Substitutions in a minibinder against a Marinomonas WG repeat protein

The target is a WG repeat protein from Marinomonas, and the sequence used may cover only one domain of it. The binder is a 63-residue minibinder.

Target sequence: MKPIIPVLLIALSGYVSAANLQPCAFTPKQTEQNPYPEIELFHHCASYQNKHLEISDKHWSKLNFNENQLTTLFTQGQYFYLKPDRSYLSVITYDNGADYFQEGLTRSLLNGKIAFYNHDFELVLATDFDWAWPFQDGVARVCRGCVVTQVNEEHTGLTCGVWGYIDKQGNMIEPLN

Starting design: MKYKIRIIEEDENGRIKSRLILSDFDEELVYDEDDDVYRYVDDDGDRYELVDGELYVFKRRRR

The two are predicted to dock like this:
Amino acid sequence: MKPIIPVLLIALSGYVSAANLQPCAFTPKQTEQNPYPEIELFHHCASYQNKHLEISDKHWSKLNFNENQLTTLFTQGQYFYLKPDRSYLSVITYDNGADYFQEGLTRSLLNGKIAFYNHDFELVLATDFDWAWPFQDGVARVCRGCVVTQVNEEHTGLTCGVWGYIDKQGNMIEPLN
Amino acid sequence: MKYKIRIIEEDENGRIKSRLILSDFDEELVYDEDDDVYRYVDDDGDRYELVDGELYVFKRRRR
């Protein structure tokens, strides 16, 4: 008896993450040789590809984490919050920078929709909305079918769509209309 | 020649901010061998560095 032995072509997934490190921007930590550091562009610094952020060890060592163990890095047109354990959160651009934490939450995109994350980078609320304003007094204005445009890094344009309000659990306070 | 100019700065709270404009840039970029970058430094000391067809310019925190 001769079993059919399948010829396994070891042509594994052709998506090898290329470590093509791109420029990044951040303000490095103070040192004796650089006592007044300024925001700087670092070359060959970071790669954000396939939802995976890599930062070179050289540049990692220069990051300055604040008292809440948090820092910000800009690369490839996108803002990231970082923690010393190398955890990160990609956030939307708002007011020309990384989205703020408001009422303990910041906004990111999850599957192309607004999602809210806390200070520990934990997903608190996934939504199916194309846009959500920050929570204020536990209420956020949200839309579906709106067109979100970046006119430039300063301004987010919003047109069309149906609008409503949600609470922090995602319950509709006012229905979409 | 028009360039996409990415203006990067840090506000007084340490927040990185950037904006992208389309503007004319007539200055000569000079290659810096040590940093491997084309750069221009204006009279105010602002550095313009060419990255993938965009000019990055870094504004100092104001006093």

The target site combines strand residues, including Ala25, Phe26, Leu41, Phe74 and Tyr79, with loops that carry Thr27, Glu38, Ile39 and the stretch from Tyr94 to Tyr100. All structures and binding changes described here are computed, and none has been confirmed by experiment. Substitutions always refer to the binder. Each design is made from and compared with the working design, the highest ranked up to that point.

(1) The first design is p.Arg6Glu + p.Ile8Ala + p.Glu10Arg + p.Lys17Arg. In the binder's first strand, Arg6 rests on target Phe74, Ile8 meets target Ala25 and Ile39, and Glu10 hydrogen-bonds to target Thr27. Lys17, in the second strand, touches target Asn96. The set is predicted to weaken binding greatly and is dropped. No reliable pose emerges, but alanine plausibly leaves a nonpolar surface uncovered, and two charge reversals may add to the cost.

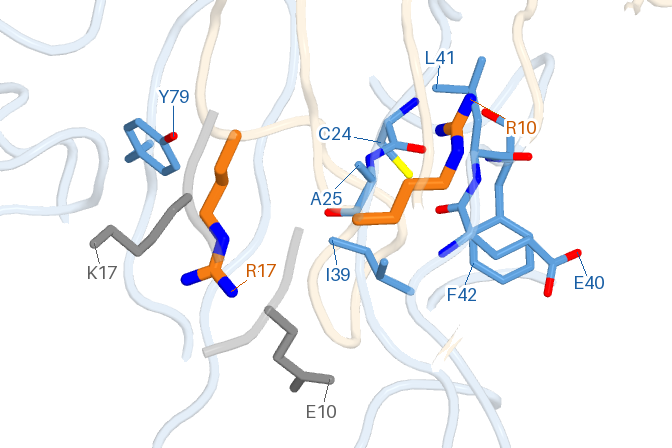
Close-up of p.Glu10Arg and p.Lys17Arg on the earlier pose, near target Ala25, Ile39 and Tyr79, with old side chains in gray, new ones in orange and target residues in blue. The close-ups each come from a single predicted structure, whose polar contacts are dashed; the text follows the consensus of the predictions, so the two can differ.

(2) The design p.Arg6Phe + p.Arg15Tyr + p.Ile16Lys alters the Phe74 contact and two second-strand positions. Binder Arg15 hydrogen-bonds to Tyr100 and the backbone of the target's Tyr94 loop, and forms a salt bridge with target Asp95. Binder Ile16 sits among target Phe26, Ile39, Thr72 and Tyr79. The modelled interaction gets much weaker, and the design is discarded. Its placement is uncertain. Tyrosine probably cannot reproduce arginine's spread of hydrogen bonds, and lysine brings charge to a largely nonpolar patch.

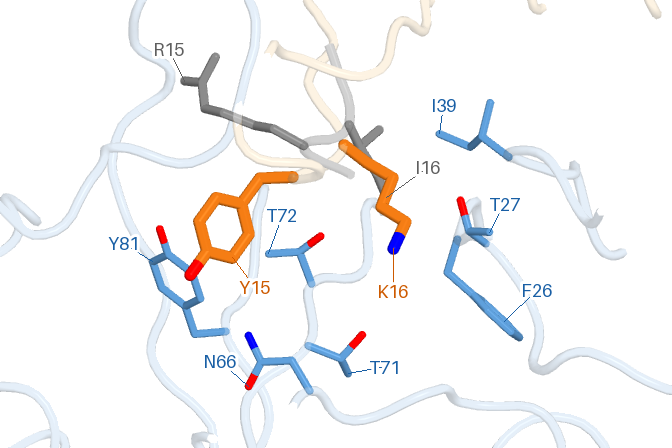
The substitutions p.Ile16Lys and p.Arg15Tyr, shown with target Phe26, Thr27, Ile39 and Thr72.

(3) In p.Arg15Lys + p.Ser18Val + p.Arg19Lys + p.Arg60Gln, the loop-binding Arg15 changes along with Ser18, which hydrogen-bonds to target Tyr79 and pairs backbones with target Asn96. Binder Arg19 touches target Glu153, and Arg60, in a binder loop, forms a salt bridge with target Glu38. This design ranks lower and is not kept. Without a dependable pose the cause is open, although lysine lacks arginine's branched hydrogen-bonding group and valine lacks serine's hydroxyl.

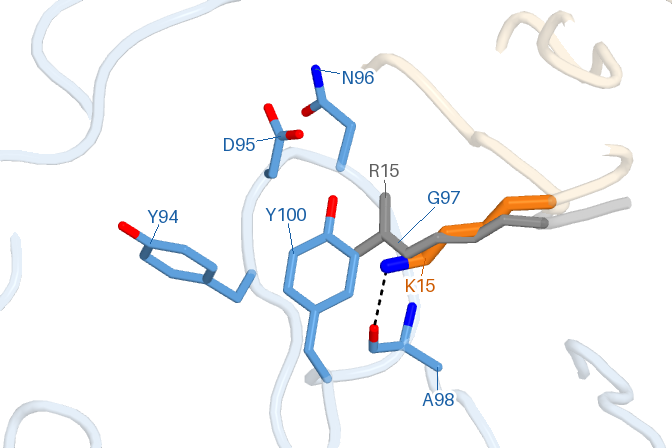
The p.Arg15Lys substitution beside target Tyr94 to Ala98 and Tyr100.

(4) The pair p.Glu10Asp + p.Lys17Phe changes the binder's partners for target Thr27 and Asn96. It is predicted to weaken binding and is set aside. The complex is too uncertain to inspect. Aspartate may be too short to reach Thr27, or phenylalanine may suit the polar loop poorly.

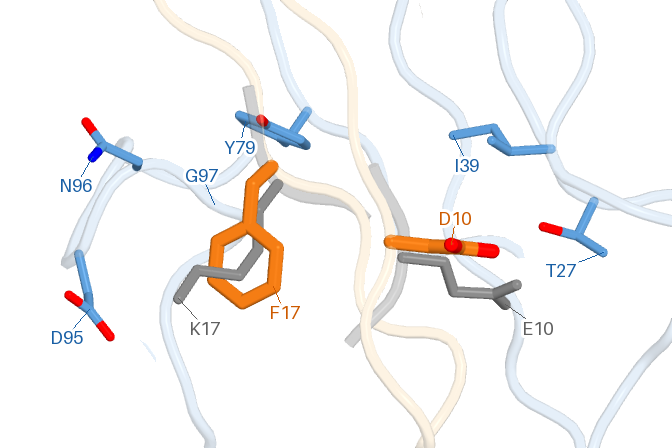
View of p.Lys17Phe and p.Glu10Asp with target Thr27, Ile39, Tyr79 and Asn96.

(5) Next comes p.Leu20Arg + p.Val51Phe + p.Tyr56Lys + p.Phe58Gln. Binder Leu20 has no consistent target contact, and Val51, in the fifth strand, touches target Pro23. In the sixth strand, Tyr56 lies against target Leu41, while Phe58 spans target Ile39, Glu40 and Leu41. The design ranks far lower and is abandoned. No pose is well defined, but trading both rings for polar side chains probably removes the nonpolar cover over Leu41.

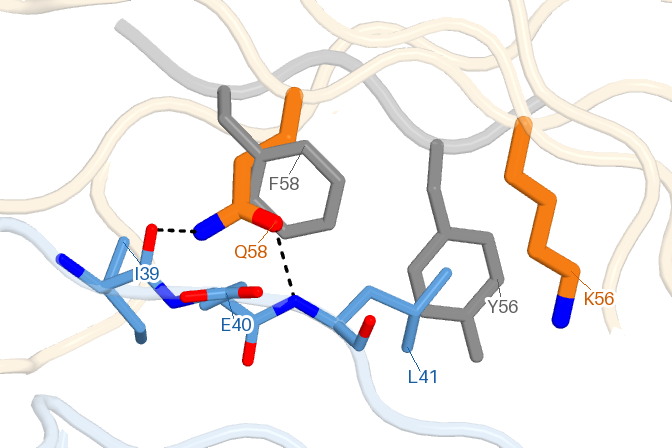
The substitutions p.Phe58Gln and p.Tyr56Lys opposite target Ile39, Glu40 and Leu41.

(6) With p.Ile8Tyr + p.Lys17Gly, a phenol replaces the side chain facing target Ala25 and Ile39, and the side chain touching target Asn96 is removed. The modelled interaction gets weaker, so the starting design remains the working design. The binder cannot be placed reliably. Glycine may loosen the second strand, or the tyrosine hydroxyl may be buried without a partner.

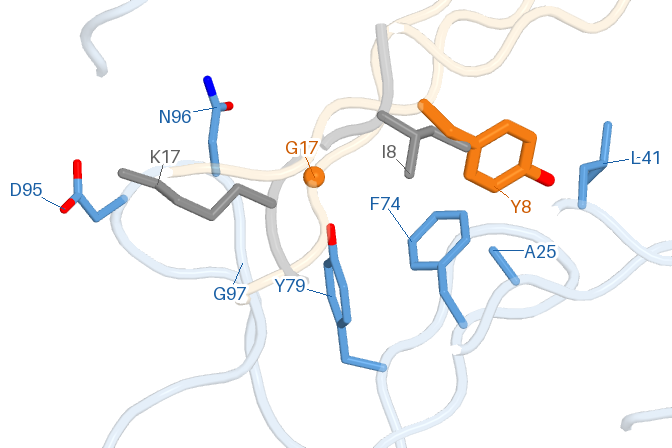
Close-up of p.Ile8Tyr and p.Lys17Gly with target Ala25, Leu41, Phe74 and Asn96.

(7) The design p.Ile16Met + p.Lys17Val + p.Asp35Asn + p.Arg60Lys revisits Ile16 in its nonpolar patch, Lys17 at target Asn96 and Arg60 at target Glu38. Asp35, in a binder loop, only grazes target His43. The set is predicted to strengthen binding and becomes the working design. Met16 gives up target Phe26 but adds Ala25, Leu73 and Phe74. Val17 keeps the Asn96 contact, Asn35 settles against His43, and Lys60 only brushes Glu38. Methionine's flexible fit and valine's preference for strands are plausible contributors, though neither is tested alone.

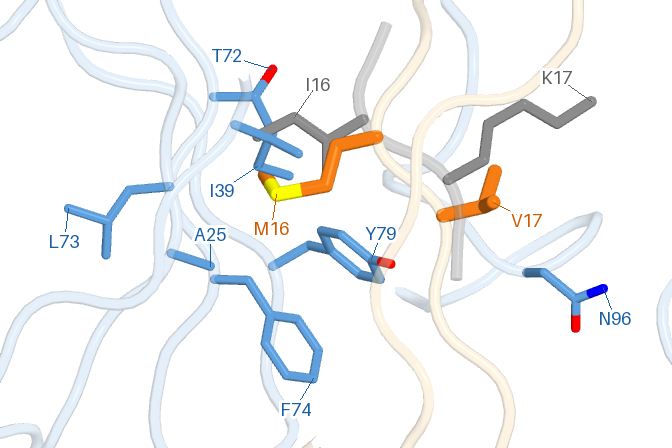
The substitutions p.Ile16Met and p.Lys17Val among target Ala25, Ile39, Phe74, Tyr79 and Asn96.

(8) Both substitutions in p.Ile8Phe + p.Glu10Tyr put rings on the first strand. In the working design, Ile8 touches target Ile39 and Phe74, while Glu10 hydrogen-bonds to target Thr27 and touches Ile39. The modelled interaction gets much stronger, and both are carried forward. Phe8 covers Ala25 as well as Ile39 and Phe74. Tyr10 keeps the Thr27 bond, lies along target Glu38 and Ile39, and hydrogen-bonds to the Ile39 backbone. Binder Arg47 and Arg61 gain hydrogen bonds to the same target loop, although Arg15 loses its salt bridge. Together the rings probably fill the space around Ile39 better without sacrificing polar contact.

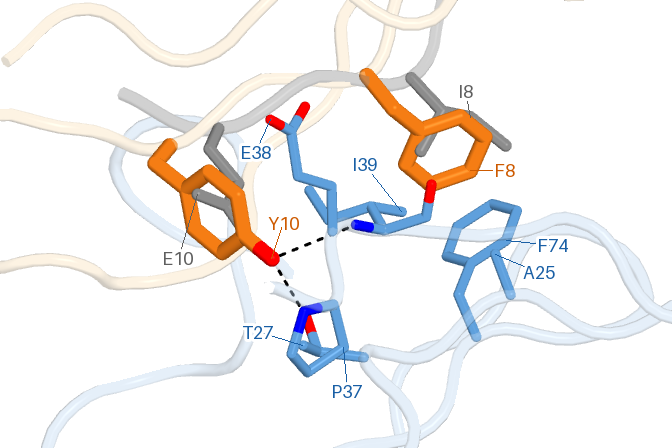
View of p.Glu10Tyr and p.Ile8Phe with target Ala25, Thr27, Glu38, Ile39 and Phe74.

(9) The pair p.Arg6Gln + p.Arg47Asp replaces the arginine resting on target Phe74 and the fifth-strand arginine bonded to the backbone of target Ile39. It is predicted to weaken binding sharply and is not retained. Neither new residue holds a target contact, and binder Arg19 loses a salt bridge with target Glu154. Removing two positive charges and adding a negative one probably suits this acidic surface poorly.

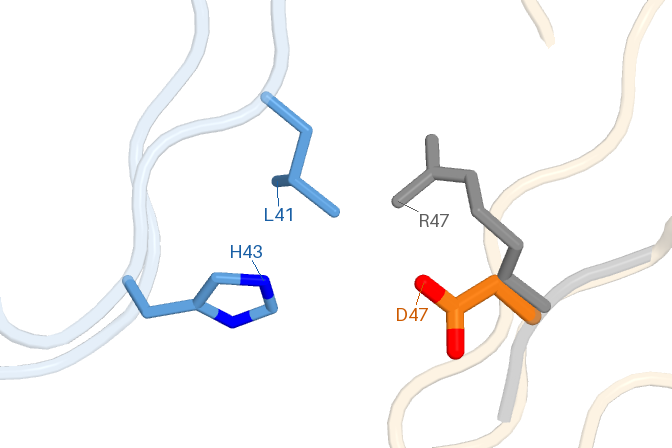
The p.Arg47Asp substitution near target Leu41 and His43, with the earlier binder laid onto the new pose.

(10) In p.Arg15Trp + p.Val17Phe + p.Ser18Gly, the residues replaced form the second strand's contacts with the target's Tyr94 loop, including Asn96, and with target Tyr79. The design ranks far lower and is dropped. It yields no trustworthy pose. Tryptophan is unlikely to satisfy the loop's backbone carbonyls as arginine does, and glycine may destabilize the pairing with Asn96.

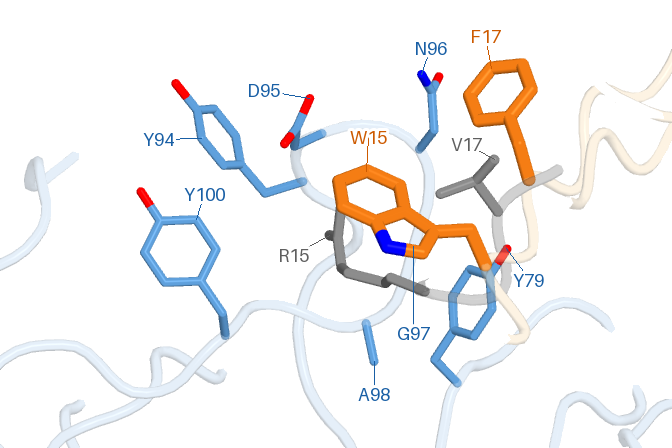
Close-up of p.Arg15Trp and p.Val17Phe beside target Tyr79, Tyr94 to Ala98 and Tyr100.

(11) The design p.Ile21Leu + p.Arg47Lys changes a second-strand residue that skims target Glu154 and the arginine bonded to target Ile39. Predicted binding is essentially unchanged, and the working design stays. Leu21 skims target Glu153 instead, and Lys47 makes no lasting contact. The hydrogen bond from position 47 thus appears dispensable, at least when the positive charge remains.

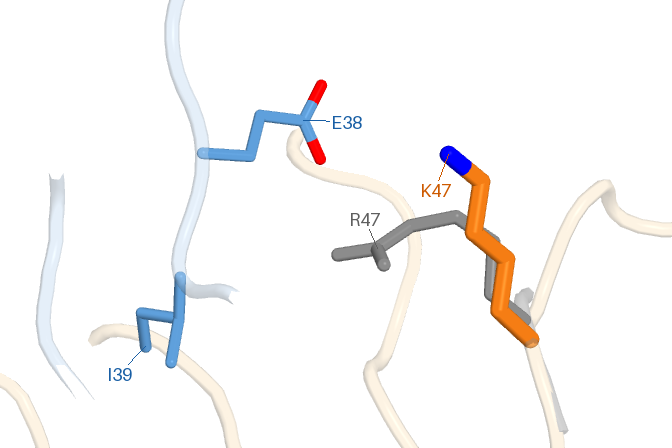
The p.Arg47Lys substitution with target Glu38 and Ile39.

(12) The set p.Arg6Lys + p.Phe8Trp + p.Met16Arg + p.Phe58Thr alters much of the nonpolar interface. Binder Arg6 and Phe8 share target Phe74, Phe8 and Met16 share target Ala25 and Ile39, and Phe58 covers target Ile39 to Leu41. The modelled interaction gets far weaker, and the set is discarded. The pose is unresolved. Arginine at 16 may carry the same penalty as lysine, while tryptophan may be too large and threonine too small.

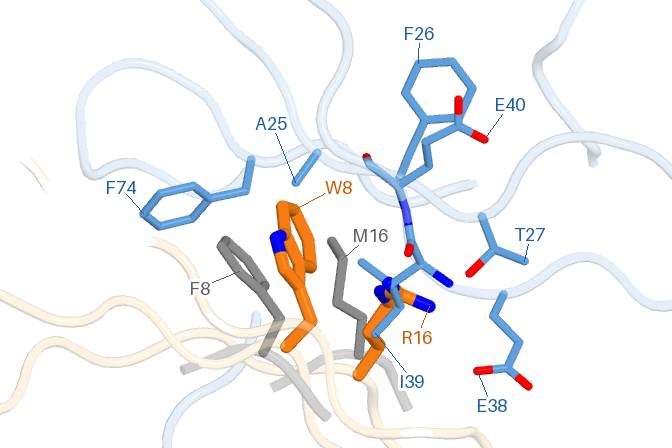
The substitutions p.Met16Arg and p.Phe8Trp on the earlier pose, near target Ala25, Phe26, Ile39 and Phe74.

(13) In p.Arg19Glu + p.Val51Lys + p.Phe58Met, Arg19 starts in a salt bridge with target Glu154, Val51 against target Leu41 and His43, and Phe58 over target Ile39 to Leu41. The combination is predicted to weaken binding greatly and is left behind. No reliable geometry is available. Glu19 may repel the target's glutamates and Lys51 puts charge beside Leu41, so methionine's own effect cannot be judged.

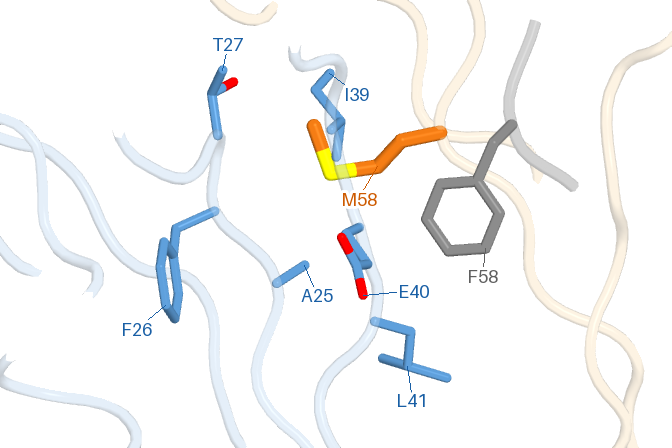
View of p.Phe58Met on the earlier pose, with target Ile39, Glu40 and Leu41.

(14) The pair p.Ser18Thr + p.Arg47Met changes the serine bonded to target Tyr79 and Asn96 and the arginine bonded to target Ile39. It ranks lower and is not adopted. Thr18 keeps the backbone bonds and touches target Phe74, but loses the side-chain hydrogen bond to Tyr79. Met47 has no persistent contact. Either the missing Tyr79 bond or the lost positive charge could explain the decline.

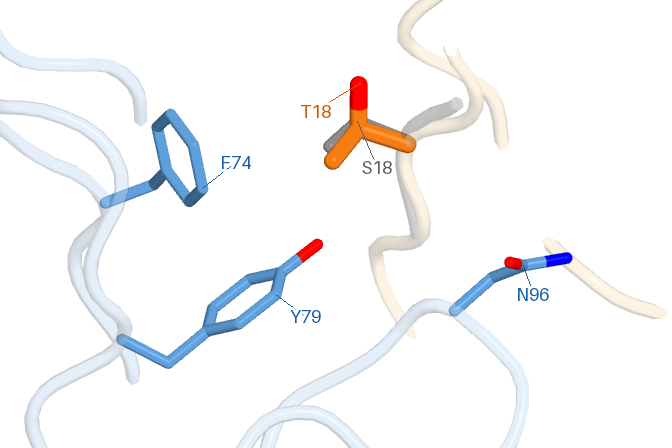
The p.Ser18Thr substitution with target Phe74, Tyr79 and Asn96.

(15) The design p.Leu22Ile + p.Glu54Ile + p.Phe58Leu changes two strand residues with no regular target contact, along with the ring over target Ile39 to Leu41. The modelled interaction gets stronger, and this becomes the working design. Leu58 keeps target Glu40 and Leu41 but leaves Ile39, and both isoleucines stay clear of the target. Binder Arg47 gains a salt bridge with target Glu38, while Arg19 loses its own. These contacts do not clearly explain the gain; the isoleucines may stabilize the binder's strands.

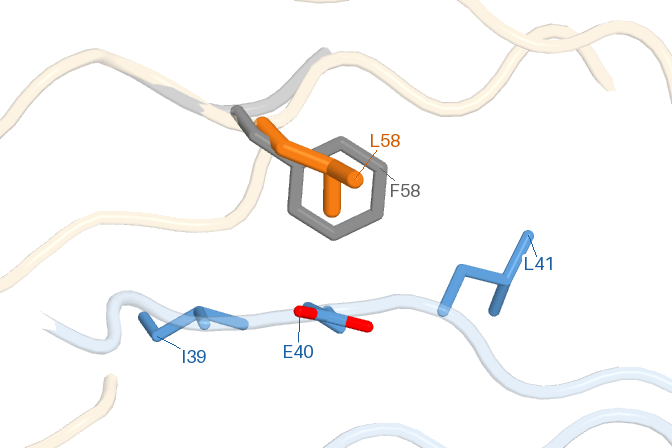
Close-up of p.Phe58Leu opposite target Ile39, Glu40 and Leu41.

(16) In p.Glu9Asp + p.Lys60Glu + p.Arg63His, first-strand Glu9 grazes target Ile39, Lys60 now forms a salt bridge with target Glu38, and terminal Arg63 has no stable contact. The design ranks about level and is not taken forward. Asp9 and His63 behave like their predecessors, while Glu60 only brushes Glu38. Binder Arg47 also loses its salt bridge, and Tyr10 exchanges its bond to target Thr27 for one to Glu38. These probably exposed salt bridges seem to contribute little.

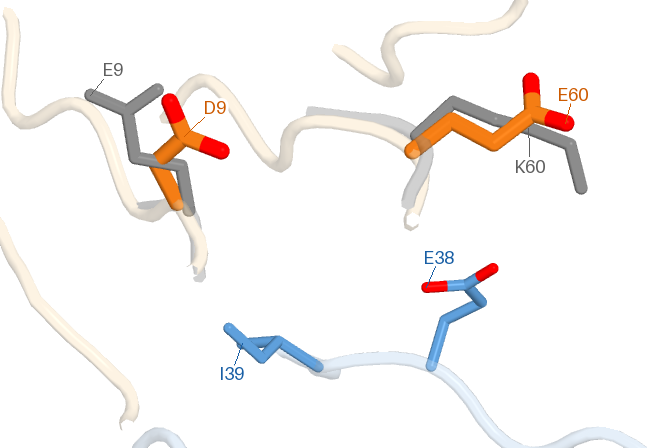
The substitutions p.Lys60Glu and p.Glu9Asp beside target Glu38 and Ile39.

The best design overall is design 15, which accumulates the substitutions of designs 7, 8 and 15. It has a confidently modelled interface and is predicted to bind much more strongly than the start.

Final design: MKYKIRIFEYDENGRMVSRLIISDFDEELVYDEDNDVYRYVDDDGDRYELVDGILYVLKKRRR

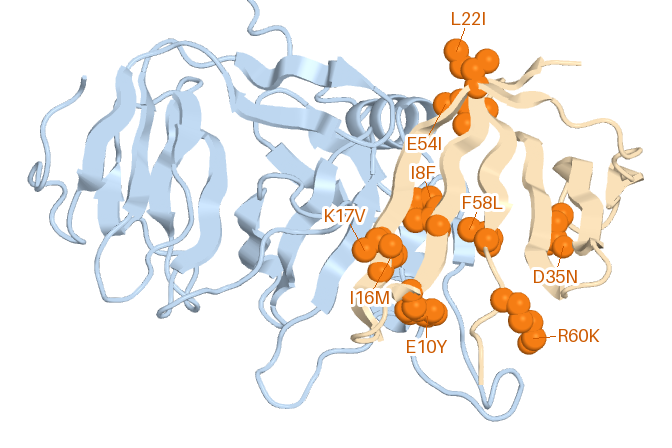
The whole final complex, with the target in pale blue, the binder in pale orange and side chains that differ from the start as orange spheres.

Because substitutions were always combined, preferences at single positions are inferences. The predictions favor nonpolar cover for target Ala25, Phe26, Ile39 and Phe74, supplied by binder Phe8 and Met16, with Arg6 alongside Phe74. Binder Tyr10 suits the edge of this patch, offering both a ring and hydrogen bonds to target Thr27 and the Ile39 backbone. Target Leu41 is best matched by hydrophobic neighbors such as binder Tyr56 and Leu58. On the polar side, the predictions favor binder Arg15 reaching into the target's Tyr94 loop, Val17 beside target Asn96, and Ser18 bonded to target Tyr79 and Asn96. A positive residue is preferred at binder position 47, whereas the charge at 60 appears flexible.

The features to avoid, each seen only in lower-ranked designs, are charge at binder position 16, polar side chains at 56 and 58, acids at 6, 19 and 47, alanine, tyrosine or tryptophan at 8, glycine in the second strand, and any tested replacement of Arg15 or Ser18.